# Reading a nanobody interface on the acetolactate synthase small subunit

The target, a bacterial acetolactate synthase small subunit: MNETNKSVYDTPTNVSETRRHILTILVDNEPGVLARVIGMFSGRGYNIDSLNVAEVSNQHLSRITIVTQGTNEVLERIQTQLMNIVPVHSVTNLQTEGSAVEAEVALVYMDIDERNRKNAYQICDFYRARRIENEHNSIIFEIAGTSQRIDSFIKDISNITQIEIVRSGPVAISSMKKDKEE

The starting nanobody: DVQLVESGGGLVQPGGSLRLSCAASGFTFSDKGMGWFRQAPGKEREFIGAIGRSGKYVYYAISERGRFTISRDNSKNTLYLQMNSLRPEDTAVYYCAAPLLFLTLAKSEYGYAYWGQGTLVTVSS

The two are predicted to dock like this:
């Protein structure tokens, strides 16, 4: 019953419009490869909204996830330019797959007391964040989800008191839709 | 089912030319980058080049610079490899390949999930 949905890619609009893109780059796991990838972006004036690197199952390989802004044409050019980097094996633009699955983790530190504890815990429970007990007068919340969900959690918690935030930026994987099955 | 079928191989004399075709079905061809590989007897599979979904951007392996041209016709779901000035060392089985994910460009086997059966090119006098 899973129809092949037409993705945003099948829509003929917005070919010249700046959009959010997620690139995943498969590379050899060797010194200096990340610097070369970043250098390509900085040397051409492209901003990096977020960046993640981690080894994949094959320990000789790593995957880089970059969130950036650009037109479809600029991103195709970026893909081609990244291919010129010797350790790069492949570059995938997830924006046009229609439904990439994104996940991000954030840790949020706040001071907590009897005045704010109930409200902070209610917000934590609403977003299903995890409480990490720290000290009597402080707590750390862990939240995983989309960047939008993390943004909403941070907004609500920050209304209570000053907070400190550490966030990873998203990782992403394609939902892998088959164009024509059955 | 994704299917890739190469054709156009055969016997050719040194200095000759061949044009290989790869007919693609089972996916939206205009959404995928494509690649060409070859494997000579007794050797590992070798990357020739990759072309983006639009046909505008092509990446060639350094060793194939200048003699081979990759193109595609998205209206016919067909990928092409034009080979000129052929040499005996070009003798190999030639494969087209497609990545699992759309909008992927790749220059190693790690980036490709679907392969054709191959077409044999023999360069000999």
């Amino acid at each position: 019953m899973n129809e092949t949905n037409k993705s945003v890619y099948d829509t003929p609009t917005n070919v010249s419009e700046t959009r959010r893109h997620i690139l995943t780059i498969l590379v050899d796991n060797e010194p200096g490869v990340l610097a070369r990838v970043i250098g390509m972006f900085s040397g051409r004036g492209y901003n990096i909204d977020s960046l993640n690197v981690a080894e994949v199952s094959n320990q000789h390989l790593s995957r880089i996830t970059i969130v950036t802004q650009g037109t479809n044409e600029v991103l195709e050019r970026i893909q081609t330019q990244l291919m010129n980097i010797v350790p790069v094996h492949s570059v995938t633009n997830l924006q046009t797959e229609g439904s990439a699955v994104e996940a991000e983790v954030a840790l949020v530190y706040m001071d907590i007391d009897e005045r704010n504890r109930k409200n902070a815990y209610q917000i934590c429970d609403f977003y299903r964040a995890r409480r990490i007990e720290n000290e009597h007068n402080s707590i750390i919340f862990e939240i995983a989800g989309t960047s939008q969900r993390i943004d909403s959690f941070i907004k609500d918690i920050s209304n209570i008191t000053q907070i400190e935030i550490v966030r990873s930026g998203p990782v992403a994987i394609s939902s892998m839709k088959k164009d024509k099955e059955e | 089912d994704v299917q890739l079928v190469e054709s156009g191989g055969g016997l050719v004399q040194p200095g000759g030319s061949l044009r290989l075709s790869c007919a693609a079905s089972g996916f939206t061809f205009s959404d995928k980058g494509m690649g060409w590989f070859r494997q000579a007897p007794g050797k590992e599979r070798e990357f020739i080049g990759a072309i983006g979904r639009s046909g505008k951007y092509v990446y060639y392996a350094i060793s194939e610079r200048g003699r081979f041209t990759i193109s595609r016709d998205n209206s016919k779901n067909t990928l092409y490899l034009q080979m000129n000035s052929l040499r005996p060392e070009d003798t190999a089985v030639y494969y087209c390949a497609a990545p699992l994910l759309f909008l992927t460009l790749a220059k190693s086997e790690y980036g490709y999930a679907y392969w054709g059966q191959g077409t044999l090119v023999t360069v000999s006098s």

The binder's CDR3 pairs backbone to backbone with a target strand at H89, V91 and N93, while CDR2 meets a target helix from E73 to N84. Numbering is sequential along each chain, and all mutations are in the binder. Every structure and binding effect here is computed, not measured.

## Step 1: Y59R/L103I

Problem: Binder Y59 rests on target M83 and N84, and L103 hydrogen-bonds through its backbone to target Q79 and N93. Does Y59R/L103I outperform the start?

Solution: No, it is predicted to underperform badly, with no reliable pose. Lost aromatic packing or a β-branched residue in the paired strand could be responsible.

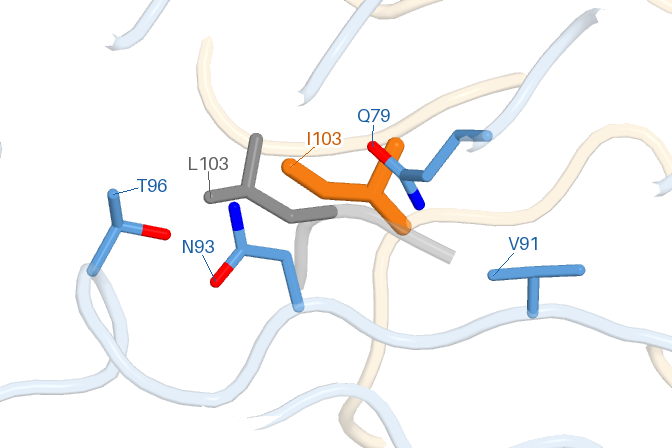
L103I overlaid on the earlier pose near target Q79 and N93, with the old side chain gray, the new one orange and target residues blue. The close-ups each come from a single predicted structure, whose polar contacts are dashed; the text follows the consensus of the predictions, so the two can differ.

## Step 2: F102I/L105P

Problem: In CDR3, F102 touches target E97 and D179, while L105 contacts target Q79 and M83 and pairs with V91. Will the target be bound less tightly after F102I/L105P?

Solution: Yes, far less tightly in the model, which cannot place the binder reliably. Proline lacks an amide hydrogen and probably disrupts the pairing, though F102I may contribute.

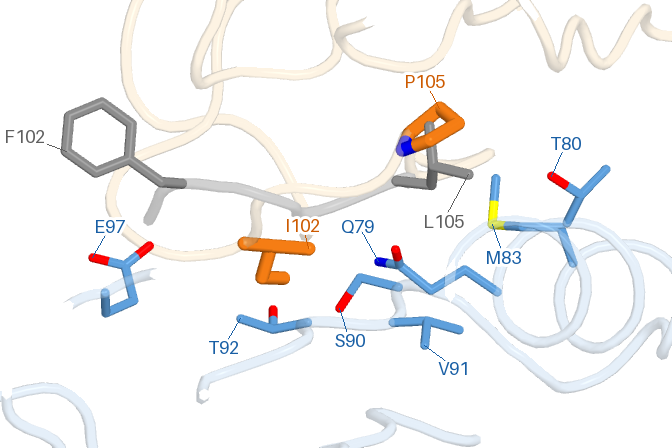
F102I/L105P overlaid on the earlier pose near target M83, V91 and E97.

## Step 3: R53K/L105M

Problem: R53 in CDR2 grazes target E76, and binder L105 lies against the helix. Is R53K/L105M neutral for binding?

Solution: Yes, it is predicted to be neutral. The K53 backbone bonds to target E76, and M105 keeps leucine's contacts, suggesting that another flexible hydrophobic residue fits.

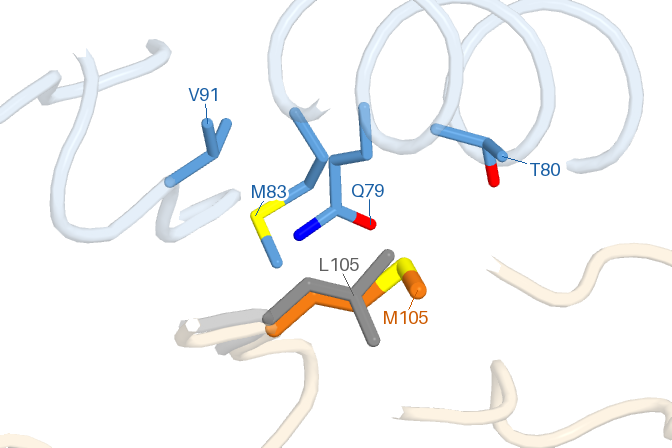
L105M beside target Q79, M83 and V91.

## Step 4: T28D/K56R

Problem: T28 in CDR1 brushes target D179, and K56 in CDR2 forms a salt bridge with target E73. Does T28D/K56R make a weaker binder?

Solution: No, predicted binding is essentially unchanged. The pose shifts, with D28 skimming target K180 and R56 skimming target E73 and E76, so the bridge seems dispensable.

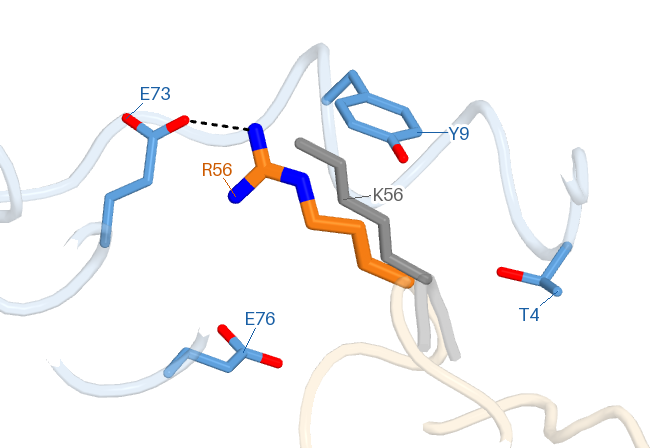
K56R near target E73 and E76.

## Step 5: S30Y/A106D

Problem: S30 in CDR1 has no lasting contact, and A106 in CDR3 sits on target S90. Which way does binding move with S30Y/A106D?

Solution: The prediction stays flat. Y30 remains unengaged and D106 still meets target S90, whose polarity may accommodate it. Binder F102 and S108 lose hydrogen bonds at no evident cost.

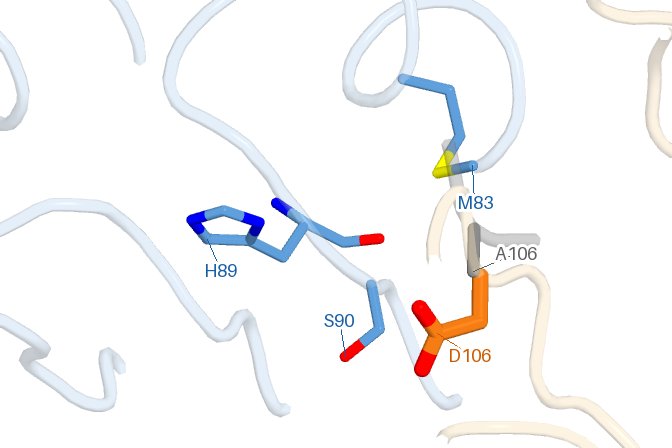
A106D beside target H89 and S90.

## Step 6: S108K

Problem: S108 in CDR3 touches and hydrogen-bonds to target H89. Does S108K outperform the running best, still the starting design?

Solution: Yes, by a large predicted margin, and it becomes the running best. K108 lies against target H89, which now hydrogen-bonds to binder Y110, while binder F102 releases target E97. The longer side chain may favor a better arrangement around the histidine.

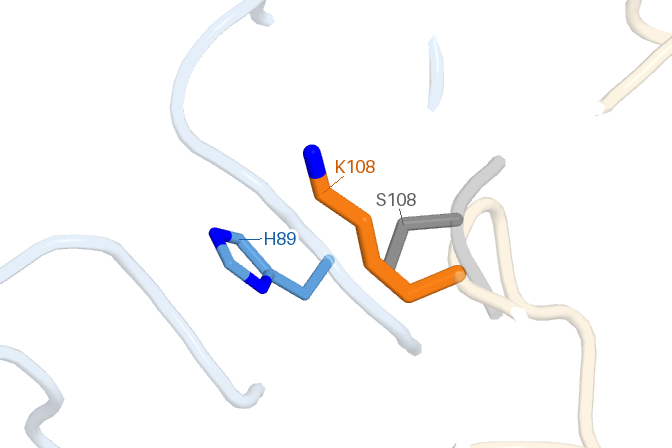
S108K beside target H89.

## Step 7: F29Y

Problem: F29 in CDR1 makes no consistent contact. Will the target be bound less tightly after F29Y?

Solution: No, about equally tightly in the model. Y29 also stays off the target, so its hydroxyl probably adds little.

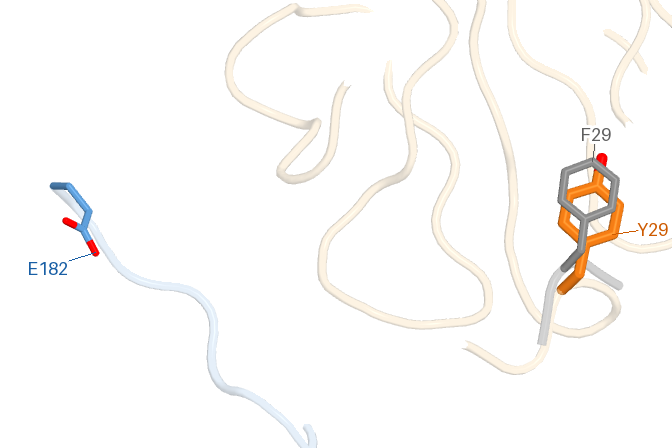
F29Y with target E182.

## Step 8: K108Y

Problem: Binder K108 leans on target H89. Is K108Y a neutral change?

Solution: Yes, computed binding is similar, and lysine stays. Tyrosine covers the same histidine, suggesting that reach matters more here than positive charge.

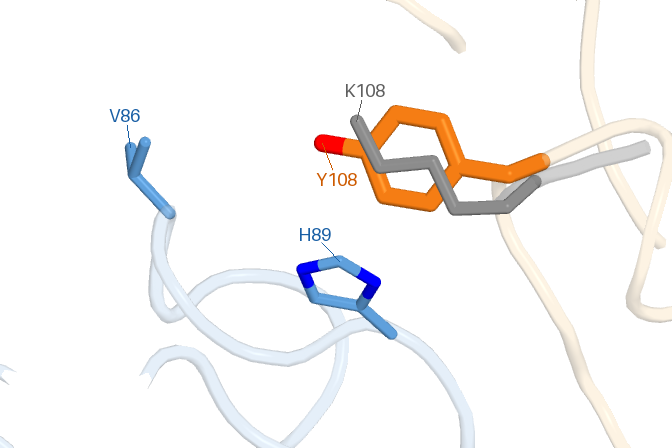
K108Y near target V86 and H89.

## Step 9: L101V

Problem: L101 in CDR3 contacts target S174. Does L101V weaken the binder?

Solution: No, predicted binding holds steady. Valine meets target T92 and S174, so a smaller hydrophobic group appears sufficient. Leucine is retained.

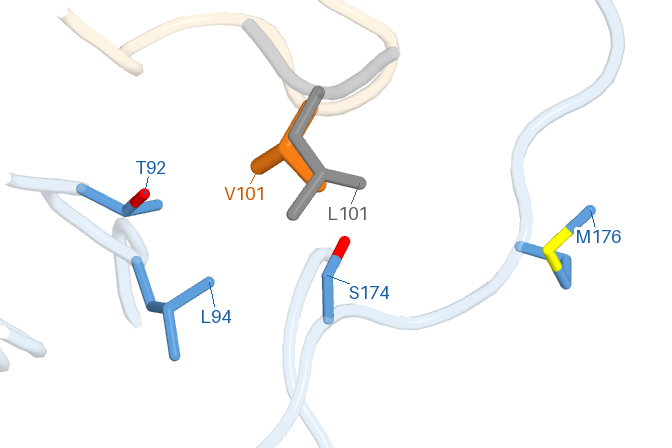
L101V beside target T92 and S174.

## Step 10: G52R/L100Q

Problem: G52 in CDR2 just reaches target E76, and L100 in CDR3 rests on target M176. Which way does binding move with G52R/L100Q?

Solution: Sharply downward in the prediction, leaving no dependable pose. Arginine may crowd the helix, or glutamine may sacrifice hydrophobic packing; the effects cannot be separated.

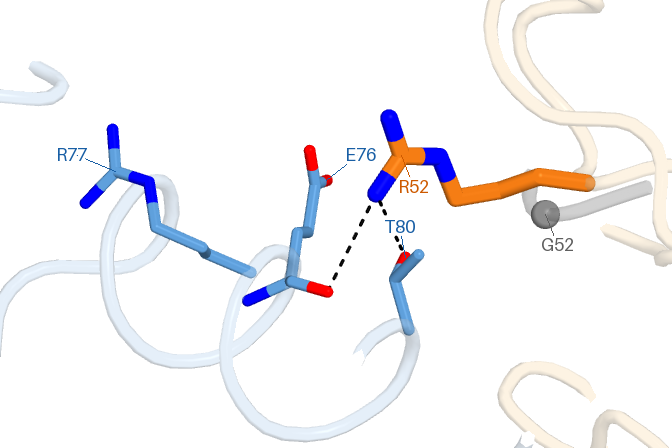
G52R near target E76, R77 and T80.

## Step 11: Y57D

Problem: Y57 in CDR2 lies across target E76, R77 and T80. Does Y57D outperform the running best?

Solution: No, it is predicted to fall far short. Aspartate still touches T80 but brings negative charge close to E76. Repulsion and the missing ring probably both hurt.

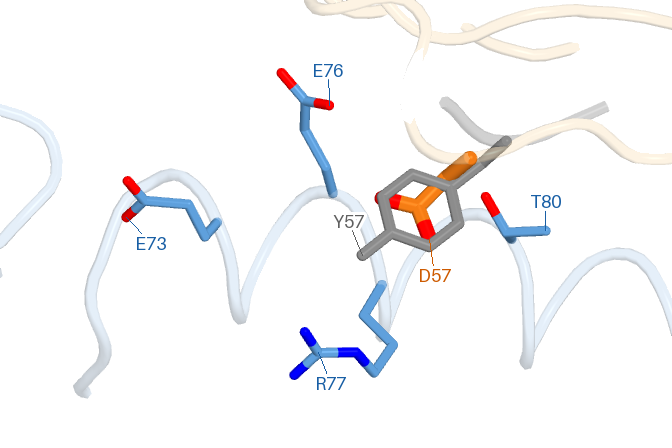
Y57D against target E76, R77 and T80.

## Step 12: F102P

Problem: Binder F102 now rests on target D179. Will the target be bound less tightly after F102P?

Solution: No, more tightly according to the model, so the mutation carries forward. P102 only grazes target T92 and N93. Contacts do not explain the gain, but proline may stiffen CDR3 just ahead of the paired strand.

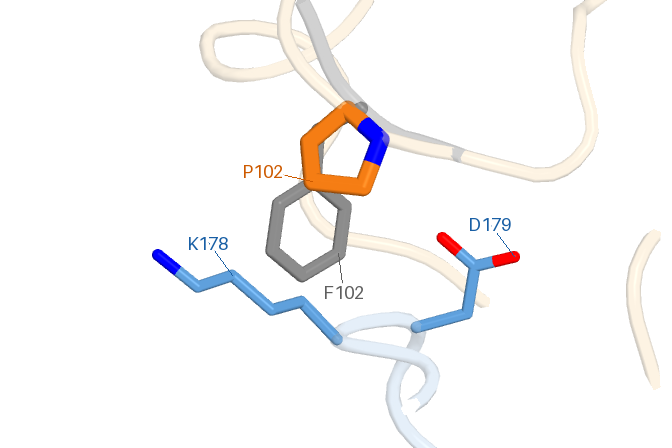
F102P with target K178 and D179.

## Step 13: A50M

Problem: A50 in CDR2 lightly touches target M83. Is A50M neutral for binding?

Solution: No, it is predicted to be detrimental. M50 finds no stable contact, and binder R53 and S54 lose their hydrogen bonds to target E76. The added bulk may displace CDR2, outweighing new contacts by binder Y57 and Y110.

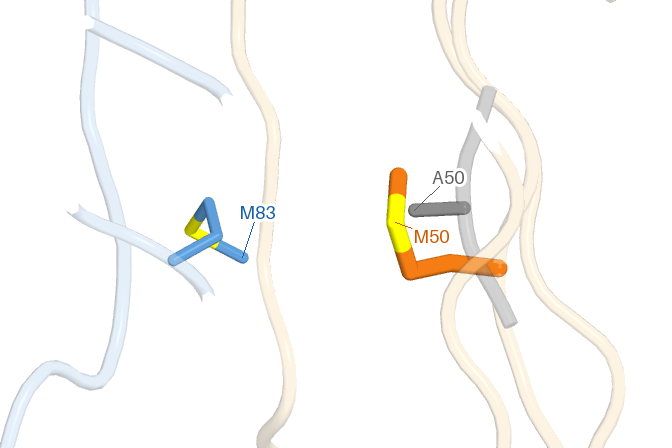
A50M near target M83.

## Step 14: G26Y/R53P

Problem: G26 in CDR1 skims target D179 and K180, and the backbone of binder R53 bonds to target E76. Does G26Y/R53P make a weaker binder?

Solution: No, a stronger one by prediction, and both mutations are kept. Y26 makes only glancing contacts, P53 packs against target E76, and binder L105 gains target T80. Proline may steady CDR2, but neither mutation can be credited alone.

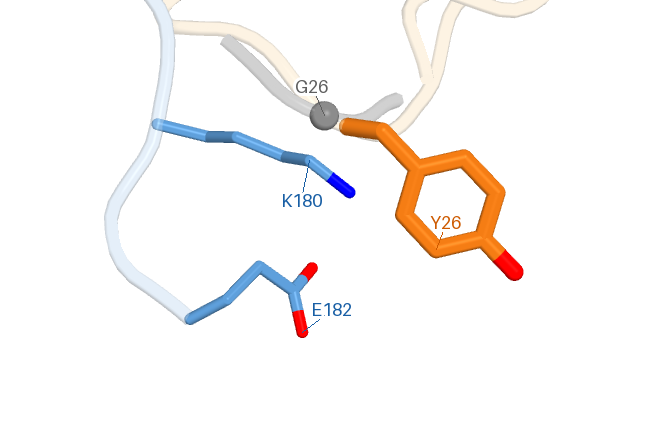
G26Y near target K180 and E182.

## Step 15: K32N/Y110K

Problem: K32 in CDR1 forms a salt bridge with target D179, while Y110 in CDR3 touches target L26 and bonds to H89. Which way does binding move with K32N/Y110K?

Solution: The prediction stays level. N32 disengages and K110 merely brushes target K180 and E181. The contacts do not explain why these losses are tolerated.

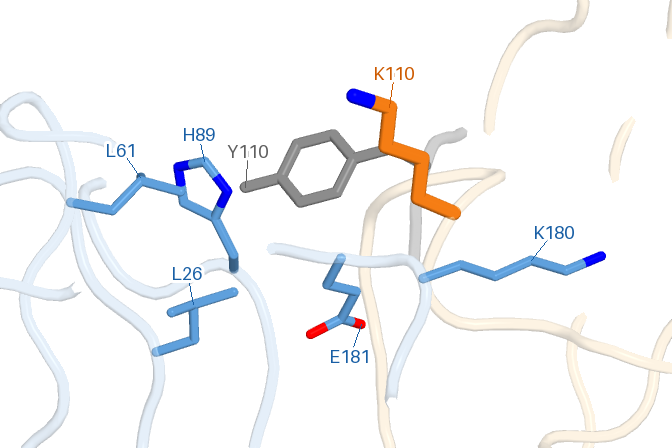
Y110K with target L26, H89, K180 and E181.

## Step 16: L103N

Problem: Besides its backbone bonds, binder L103 packs against target N93 and Q95. Does L103N outperform the running best?

Solution: No, they are predicted to perform alike. Asparagine loses the Q95 contact but keeps the backbone bonds to target Q79 and N93, which probably matter more.

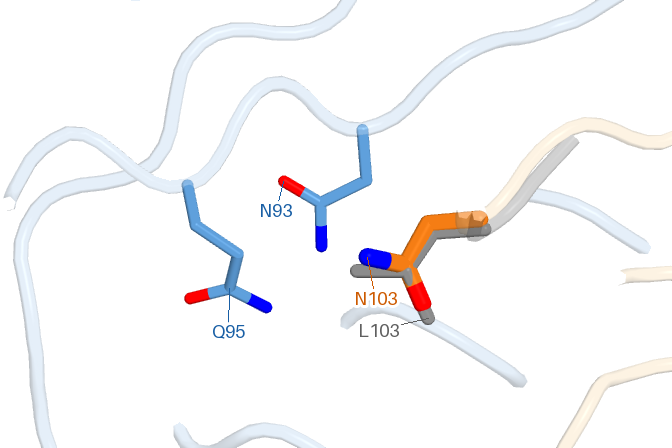
L103N beside target N93 and Q95.

## Step 17: L103F

Problem: The running best still has L103 against target N93 and Q95. Will the target be bound less tightly after L103F?

Solution: No, modelled binding is about as tight. The packing disappears while the backbone bonds persist, again suggesting a minor role for this side chain.

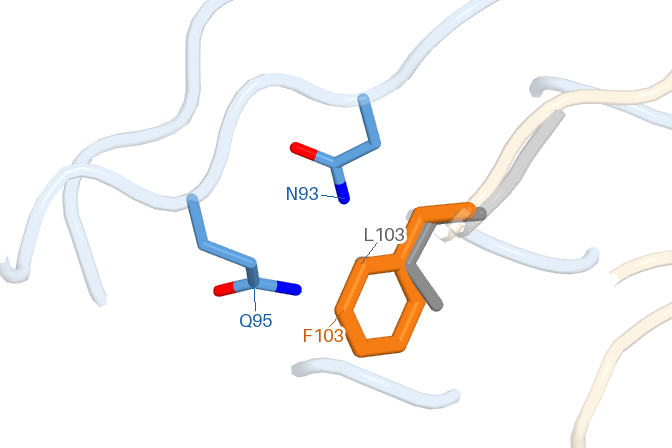
L103F beside target N93 and Q95.

## Step 18: Y57F

Problem: Binder Y57 still covers target E76, R77 and T80. Is Y57F a neutral change?

Solution: Yes, it is predicted to be neutral, and tyrosine stays. Phenylalanine keeps those contacts and adds target E73, although binder K32 loses its salt bridge. The ring appears to matter more than the hydroxyl.

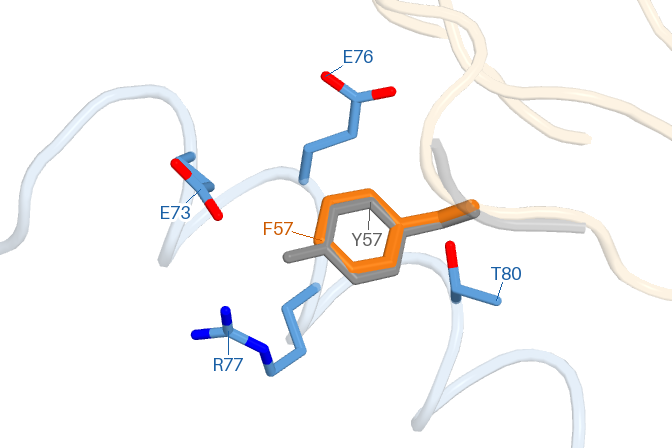
Y57F against target E73, E76, R77 and T80.

## What this target wants

The best design overall, G26Y/R53P/F102P/S108K, has a confidently modelled interface and is predicted to bind far better than the start.

Its sequence: DVQLVESGGGLVQPGGSLRLSCAASYFTFSDKGMGWFRQAPGKEREFIGAIGPSGKYVYYAISERGRFTISRDNSKNTLYLQMNSLRPEDTAVYYCAAPLLPLTLAKKEYGYAYWGQGTLVTVSS

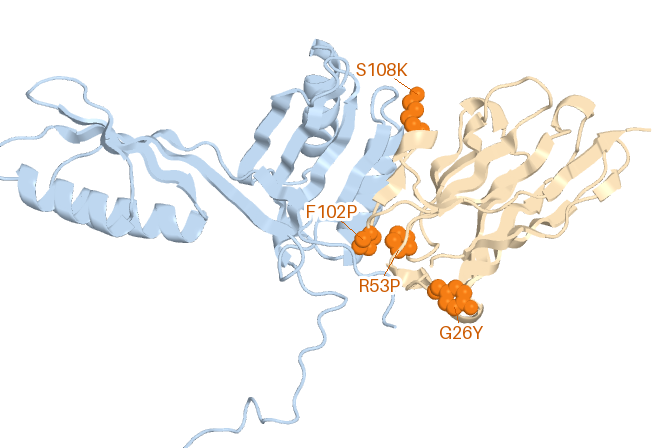
The final complex, with the target pale blue, the binder pale orange and side chains that differ from the start as orange spheres.

The predictions favor a CDR3 whose positions 103, 105 and 107 pair with the backbone of target N93, V91 and H89. Binder position 103 accepts leucine, asparagine or phenylalanine, while 105 suits leucine or methionine against target M83. Proline is preferred to phenylalanine at 102, and lysine or tyrosine to serine at 108.

Against the helix, the predictions favor an aromatic ring at binder position 57 and a small residue at 50. The best design also keeps Y59 on target M83 and N84, and benefits from Y26 and P53 introduced together.

They argue against aspartate at 57 and methionine at 50. Y59R/L103I, F102I/L105P and G52R/L100Q are also best avoided, although the evidence applies only to each pair as a whole.